The target is a cyclic-phosphate processing Receiver domain-containing protein from the Microgenomates group: MAIRKKIVLREGKLYIWLDDRWNDEASTDRRPPEGWMPVADFSELKSLVKRAMKKGVLLGGLSFDNDLGDGKKEGKDCAEWIVQNYPEWFLGDEILKVHSDNSSARPLIEGHFNDVIDERKHNLMVEMKKMKQSGETLGY

The starting binder is an antibody Fv: VH: EVQLVESGGGLVQPGGSLRLSCAASGFTISDYIMHWVRQAPGKGLEWLGEIYLKLDTIDYADSVKGRFTISADTSKNTAYLQMNSLRAEDTAVYYCAREPDEPLAGALAYWGQGTLVTVSS VL: DIQMTQSPSSLSASVGDRVTITCRASQDIFPMLAWYQQKPGKAPKLLIYSASILQSGVPSRFSGSGSGTDFTLTISSLQPEDFATYYCQQDDDNPYTFGQGTKVEIK

Predicted structure:
Amino acid sequence: MAIRKKIVLREGKLYIWLDDRWNDEASTDRRPPEGWMPVADFSELKSLVKRAMKKGVLLGGLSFDNDLGDGKKEGKDCAEWIVQNYPEWFLGDEILKVHSDNSSARPLIEGHFNDVIDERKHNLMVEMKKMKQSGETLGY
Amino acid sequence: EVQLVESGGGLVQPGGSLRLSCAASGFTISDYIMHWVRQAPGKGLEWLGEIYLKLDTIDYADSVKGRFTISADTSKNTAYLQMNSLRAEDTAVYYCAREPDEPLAGALAYWGQGTLVTVSS
Amino acid sequence: DIQMTQSPSSLSASVGDRVTITCRASQDIFPMLAWYQQKPGKAPKLLIYSASILQSGVPSRFSGSGSGTDFTLTISSLQPEDFATYYCQQDDDNPYTFGQGTKVEIK
């Protein structure tokens, strides 16, 4: 199912709301916050992320539900996919959230997000030590 | 008022070279992905490649990789297609095209009128 | 390369008919699919992008739908100006391949 979507960037950054019921008339708590771009499933997420990476759009935030419908990849699979394929997209200042009531899936999604941020912080620390040894200075 | 005007087509012998131009107006070419597409007489459309100057990225279809070069001159707001080692099967109308105004939409919303390249002895 | 196969290759129809053209991709590309109309001697014209989003200025009788690998362009009531060749194109992965075209002719 193709969903008509207006691409929205907040201060040049993309904020993604993954939820199969984001357009559900009766579920106001499932609607994206203002300025967040909704995607209903893994296929829409993949398309949006690939286009954003191609255009150099910076990541501002992710907020994932887990249950995306029968026969679909779940939010935990989507989180794993994005952090494994695009770890460099995570700069450490993103809003990374889970809006799922699924008690077993929430820590898996949070784990993927925490792991990618920790790895980025570690790699930055290593790069700073190398530059200090070579006499170079990283700007912040 | 987006406009794209191709020029530089003509008759060329096999093994020859030709440079096509795509003069753009109504927008700044560095802000959008620009594409080249060709259509052999009586045949379908073939995507050839793209350039995105904001990130300095250029991609090509395998059929023309190594023989064709996409470039641009921002001071003239013009994209170019340099075609070398031309073959009879390169005979086609060549179009330049631009992505839609929506930044992540994909697709080819604006097209020039095309310029004919004929490769023949 | 992602292969795009259109069906049918050609069709004959009358003004007022409902026309359906399909496009199948060799792998999941949803929703990265566009539809174009081309008349003889003219450049293609974008009709639909992102599988189902109507380009500005395109009549509402055109619509697109699809999932995974299977996509459909529908003209709900064919008009005289709609006799043309129609192409699908995927923009999921390089090269951004087109279908072979569907010629819609007057019956």
């Amino acid at each position: 199912m193709a969903i008509r979507k207006k691409i929205v960037l907040r201060e040049g950054k993309l904020y993604i709301w993954l939820d199969d019921r984001w357009n559900d008339e009766a579920s106001t708590d499932r609607r994206p916050p203002e300025g967040w771009m909704p995607v209903a499933d893994f296929s829409e997420l993949k398309s949006l992320v690939k286009r954003a990476m191609k255009k150099g759009v910076l990541l501002g935030g992710l907020s994932f539900d887990n249950d995306l419908g029968d026969g679909k990849k779940e939010g935990k699979d989507c989180a794993e996919w994005i952090v494994q394929n695009y770890p460099e997209w995570f700069l450490g200042d993103e809003i990374l959230k889970v809006h799922s009531d699924n008690s077993s899936a929430r820590p898996l999604i949070e784990g993927h997000f925490n792991d990618v941020i920790d790895e980025r912080k570690h790699n930055l620390m290593v790069e700073m030590k190398k530059m200090k040894q070579s006499g170079e200075t990283l700007g912040y | 008022e987006v406009q794209l005007v191709e020029s530089g087509g003509g008759l060329v012998q096999p093994g020859g070279s030709l440079r096509l131009s795509c003069a753009a107006s109504g927008f700044t070419i560095s802000d959008y992905i620009m594409h080249w597409v060709r259509q052999a007489p009586g045949k379908g459309l073939e995507w050839l490649g793209e350039i995105y100057l904001k990130l300095d990225t250029i991609d090509y279809a395998d059929s023309v990789k190594g023989r064709f070069t996409i470039s641009a001159d921002t001071s003239k707001n013009t994209a170019y297609l340099q075609m070398n080692s031309l073959r009879a099967e390169d005979t086609a109308v060549y179009y330049c095209a631009r992505e839609p105004d929506e930044p992540l939409a994909g697709a080819l919303a604006y097209w020039g009128q095309g310029t004919l390249v004929t490769v023949s002895s | 390369d992602i292969q795009m196969t259109q069906s049918p290759s050609s069709l004959s129809a009358s003004v007022g008919d409902r026309v359906t053209i399909t496009c199948r991709a060799s792998q999941d590309i949803f929703p990265m699919l566009a539809w174009y109309q081309q008349k003889p001697g003219k450049a293609p014209k974008l009709l639909i992008y992102s599988a189902s989003i109507l380009q500005s200025g395109v009549p509402s009788r055109f619509s697109g739908s699809g999932s995974g690998t299977d996509f459909t362009l529908t003209i709900s009531s064919l008009q005289p100006e709609d006799f043309a060749t129609y192409y699908c194109q995927q923009d999921d992965d390089n090269p951004y391949t087109f279908g072979q075209g569907t010629k819609v002719e007057i019956k």

The site is a basic helical stretch carrying K50, R51, K54 and K55, together with a nearby loop running from R4 to I7. Target residues have no prefix, binder residues take H: or L: for the heavy or light chain, and numbering is sequential along each chain. All structures and binding changes here are computed, not measured in the lab. Each step modifies the template, meaning the best design so far.

Step 1 is the swap L:L54F in CDR-L2, where the leucine has no consistent contact with the target. Predicted affinity comes out flat, and the template stands. The phenylalanine finds no partner either, which probably explains why its extra bulk matters little.

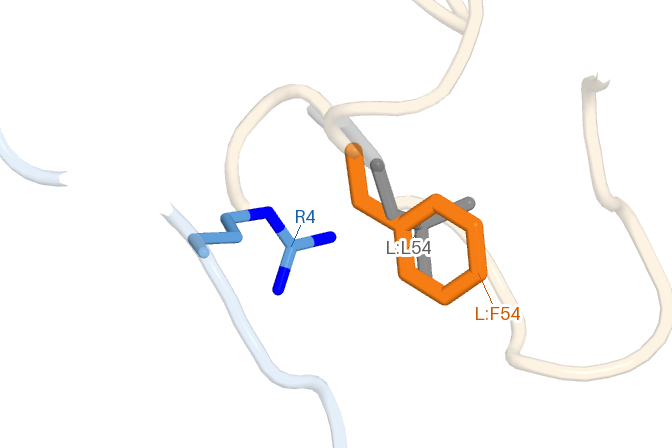
L:L54F near target R4, with the old side chain in gray, the new one in orange and the target in blue. These views use one predicted model apiece and draw its polar contacts as dashes; a bond that most other predictions lack is treated as absent in the text.

Step 2 replaces the same unengaged leucine with a polar residue, L:L54Q. The swap seems inconsequential for predicted binding and is not kept. Glutamine also forms no lasting contact, suggesting that this position contributes little to the interface.

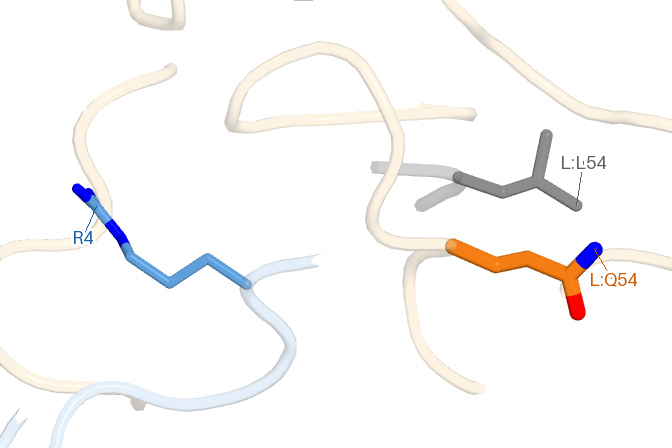
L:L54Q near target R4.

Step 3 combines H:E50D, H:L104Y and L:P31F. H:E50 in CDR-H2 forms a salt bridge with K54, and L:P31 in CDR-L1 rests on S47. H:L104 in CDR-H3 nestles among I7, R51, A52 and K55, with a backbone hydrogen bond to R51. Modelled binding deteriorates sharply, and the swaps are dropped. The variant has no reliable pose. Aspartate may be too short to reach K54, or either new ring too bulky, but the effects cannot be separated.

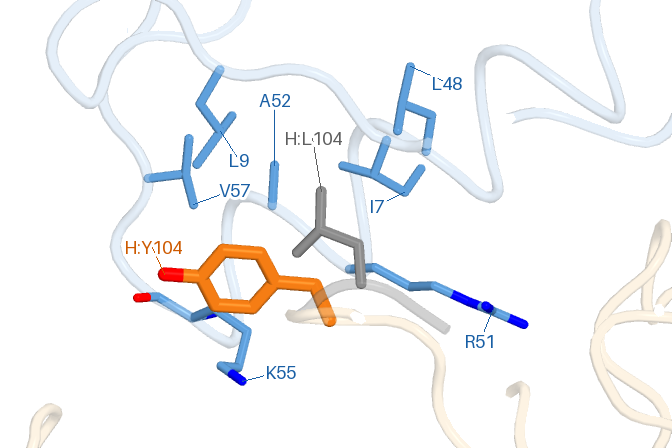
H:L104Y laid onto the template's pose, among target I7, L9, L48, R51, A52, K55 and V57.

Step 4 is H:E102Q in CDR-H3. The glutamate lies against I7 and hydrogen-bonds to its backbone. After the swap, the binder is expected to bind far more loosely, so glutamate stays. The variant cannot be placed with confidence. Because glutamine has nearly the same shape, the likely loss is the negative charge, which suits both a backbone NH and a basic loop.

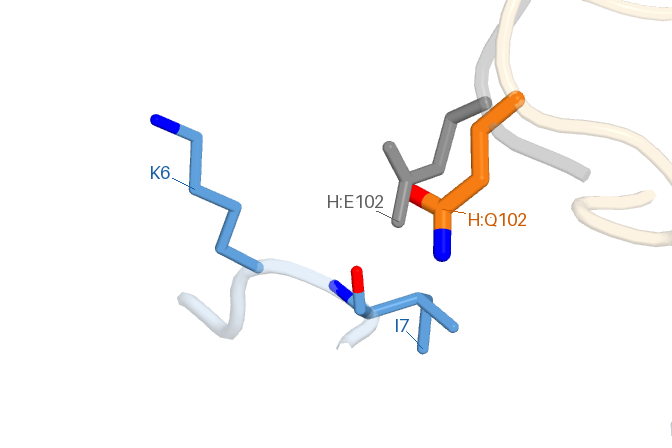
H:E102Q laid onto the template's pose, beside target K6 and I7.

Step 5 is H:L55R in CDR-H2, where the leucine leans on K55. In silico, the swap should raise affinity, and the variant becomes the template. Arginine keeps the K55 contact, reaches G56 and hydrogen-bonds to the backbone of K54. Elsewhere, H:E102 and L:I53 meet K6, and L:F30 gains a backbone hydrogen bond to S43, while H:A105 loses its own to R51. A cation may seem odd beside lysines, but the end of a helix exposes carbonyl oxygens, which plausibly welcome a long hydrogen-bond donor.

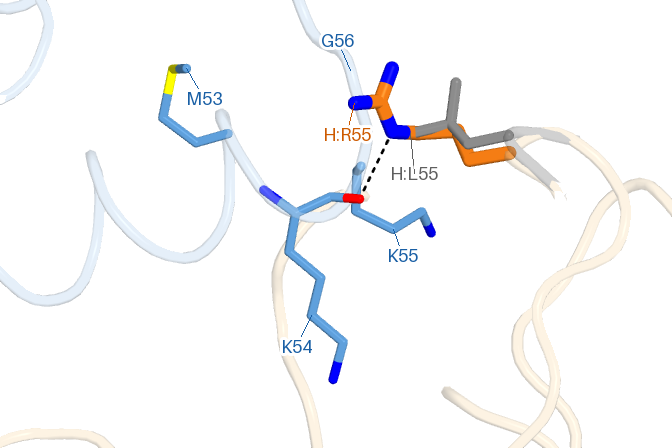
H:L55R beside target M53, K54, K55 and G56.

Step 6, H:R55Y, replaces the arginine that now touches K54, K55 and G56. In the modelled complex, the variant binds far less favorably than the template and is set aside. No dependable pose emerges. Since leucine and arginine are both accommodated, a broad, rigid ring may fit poorly against this helix end.

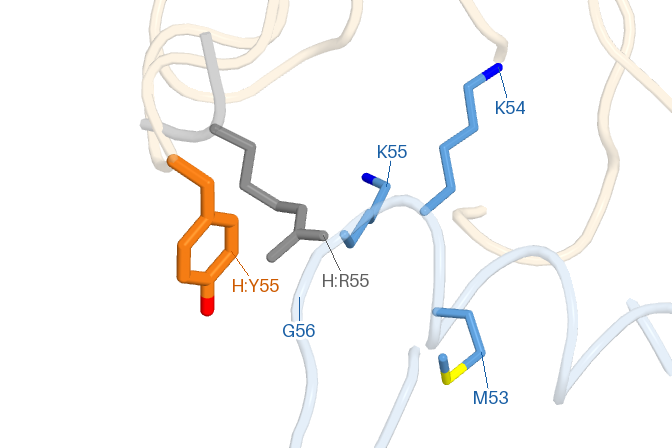
H:R55Y beside target M53, K54, K55 and G56.

Step 7 is H:Y52W, enlarging a CDR-H2 ring that lies against K55. Predicted affinity falls steeply, and tyrosine is retained. The binder adopts a different pose, with the tryptophan against K50. One reading is that the larger indole cannot fit where the tyrosine sits.

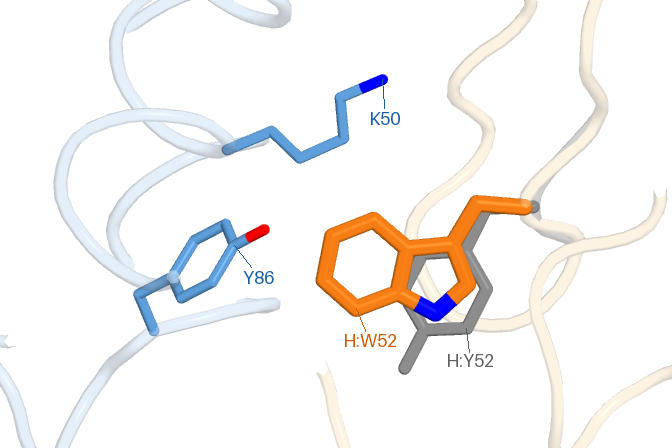
H:Y52W near target K50 and Y86, with the template laid onto the variant's pose.

Step 8 is L:I53Q in CDR-L2, where the isoleucine touches R4 and K6. The swap appears neutral for computed binding, leaving the template unchanged. Glutamine trades that packing for a hydrogen bond to the R4 backbone. R51 gains a salt bridge with H:E99 and a backbone hydrogen bond with H:A105, but loses its backbone hydrogen bond with L:D91, and H:R55 loses its bond to K54. These gains and losses may roughly cancel.

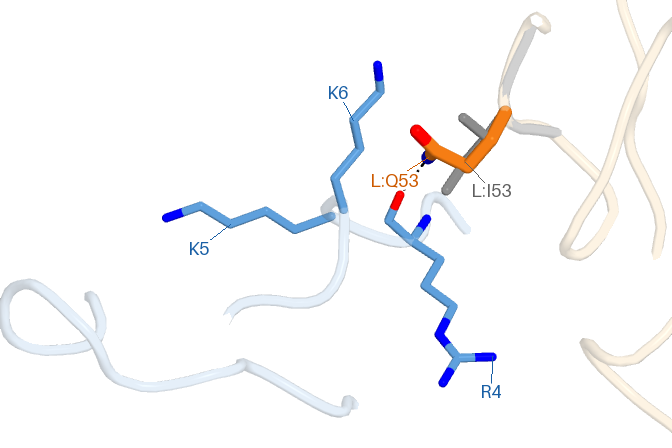
L:I53Q beside target R4, K5 and K6.

Step 9 combines L:D28T and L:M32Y in CDR-L1 with L:S52Y in CDR-L2. The aspartate hydrogen-bonds to S43, the methionine lies against S47 and R51, and the serine only grazes A2 and R4. Predicted binding improves, and all three swaps enter the template.

L:Y52 now rests on R4, L:Y32 keeps the methionine's partners, and L:T28 scarcely reaches S43. L:I53 leaves R4, and the backbone hydrogen bonds from L:F30 to S43 and from L:D92 to K50 disappear. Aromatic rings pair well with arginines, which could outweigh these losses, but no single swap can be credited.

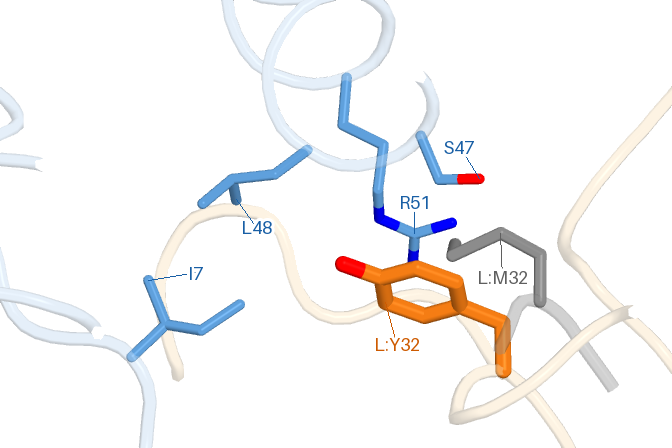
L:M32Y among target I7, S47, L48 and R51.

Step 10 is H:Y52R. In the current template, this tyrosine both lies against K55 and hydrogen-bonds to its backbone. The resulting binder is predicted to hold much more loosely and is discarded. Its placement is uncertain, though a positive charge near K54 and K55 may be repelled. Taken with the tryptophan result, this suggests that tyrosine's size and chemistry both matter.

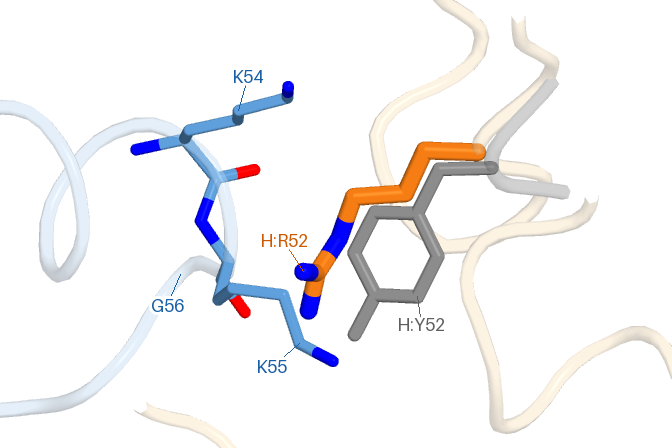
H:Y52R laid onto the template's pose, beside target K54, K55 and G56.

Step 11 is H:G106L in CDR-H3, where the glycine just brushes R51. By computation, the swap should increase affinity, and it joins the template. Leucine settles against R51 and K54. Both have long hydrocarbon stems beneath their charged tips, and the new side chain probably covers nonpolar surface that glycine leaves open.

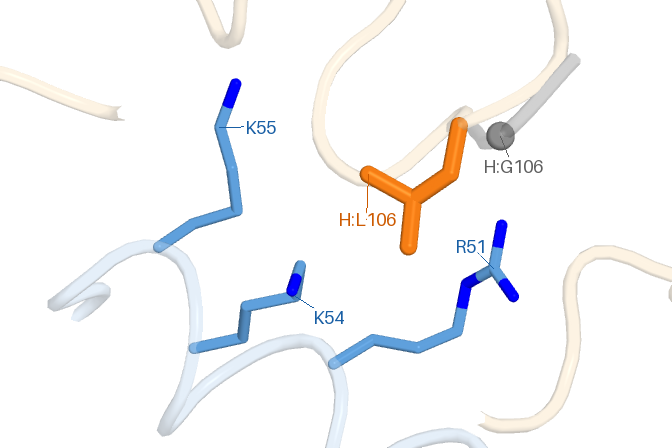
H:G106L beside target R51, K54 and K55.

Step 12 is L:Y52W, at the light-chain tyrosine resting on R4. In the modelled complex, the variant binds about as favorably as the template and is not adopted. Tryptophan rests on R4 too, so either ring apparently serves.

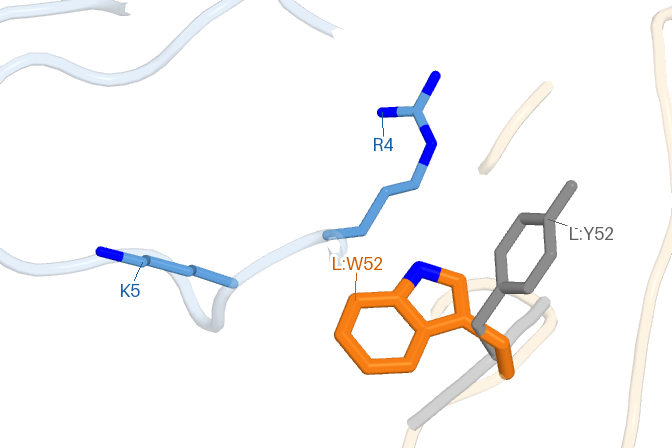
L:Y52W beside target R4 and K5.

Step 13 is L:Y49N, at a framework tyrosine in marginal contact with K6. Predicted affinity stays level, and the template is unchanged. Asparagine makes no persistent contact, and H:L104 no longer packs against R51. The tyrosine's glancing touch seems to add little.

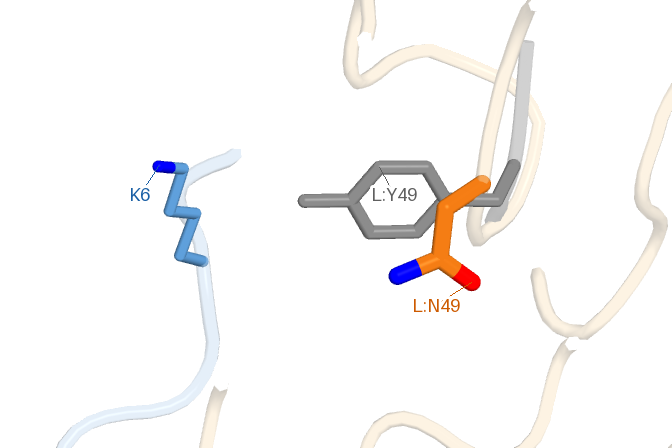
L:Y49N near target K6.

Step 14 combines H:R55Y, H:E102K and L:Y52L. In the template, H:R55 touches K55 and G56 and now hydrogen-bonds to the M53 backbone. H:E102 lies against K6 and bonds to the I7 backbone, while L:Y52 covers R4. Together the swaps appear strongly unfavorable to predicted binding, and none is kept. There is no trustworthy pose to inspect. H:R55Y is already costly alone, and lysine reverses a charge whose mere removal is damaging in step 4, so both are suspects. The effect of L:Y52L is unknown.

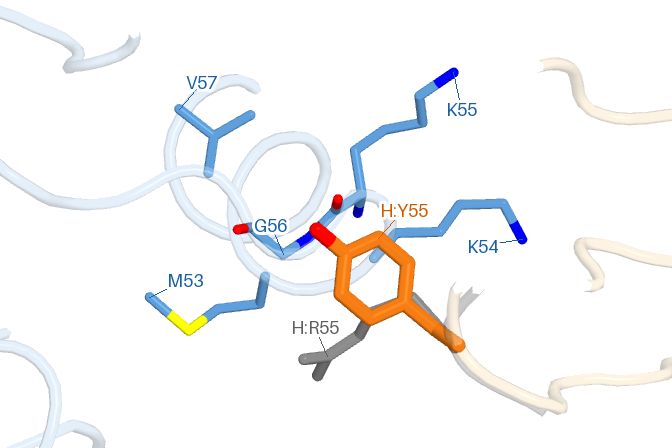
H:R55Y laid onto the template's pose, beside target M53, K54, K55, G56 and V57.

The best design is therefore the template from step 11, which carries H:L55R, H:G106L, L:D28T, L:M32Y and L:S52Y. Its interface is modelled with confidence, and it is predicted to bind far better than the starting binder.

Its sequence is: VH: EVQLVESGGGLVQPGGSLRLSCAASGFTISDYIMHWVRQAPGKGLEWLGEIYLKRDTIDYADSVKGRFTISADTSKNTAYLQMNSLRAEDTAVYYCAREPDEPLALALAYWGQGTLVTVSS VL: DIQMTQSPSSLSASVGDRVTITCRASQTIFPYLAWYQQKPGKAPKLLIYSAYILQSGVPSRFSGSGSGTDFTLTISSLQPEDFATYYCQQDDDNPYTFGQGTKVEIK

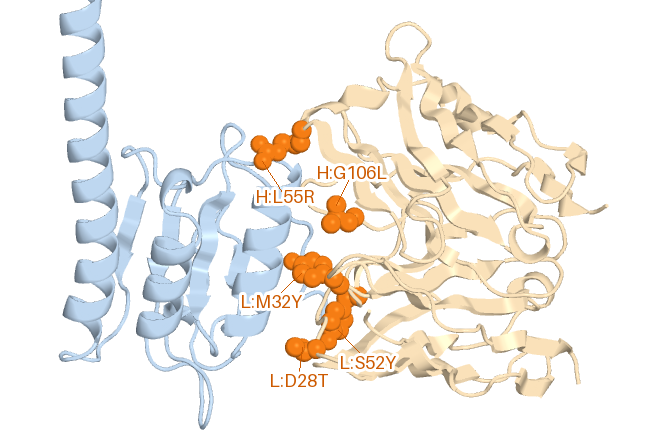
The whole final complex, with the target in pale blue, the binder in pale orange and side chains that differ from the start as orange spheres.

For this target, the predictions favor a binder that meets lysines and arginines at both tip and stem. Acidic H:E50, H:E99 and L:D91 pair with K54, K55 and R51, respectively, while H:E102 brings a carboxylate to the I7 backbone. Leucines supply nonpolar packing, with H:L104 among I7, L14, R51, A52, K55 and V57, and H:L106 against R51 and K54. At the helix end, the preferred residues are H:Y52 and H:R55, which combine packing with hydrogen bonds to the target's backbone. Aromatic L:Y32 and L:Y52 cover R51 and R4, although their benefit is seen only jointly with L:T28.

The swaps tried at L:Y49, L:I53 and L:L54 make little predicted difference. The predictions argue against removing the charge of H:E102, replacing H:Y52 with tryptophan or arginine, putting tyrosine in place of H:R55, and combining H:E50D, H:L104Y and L:P31F.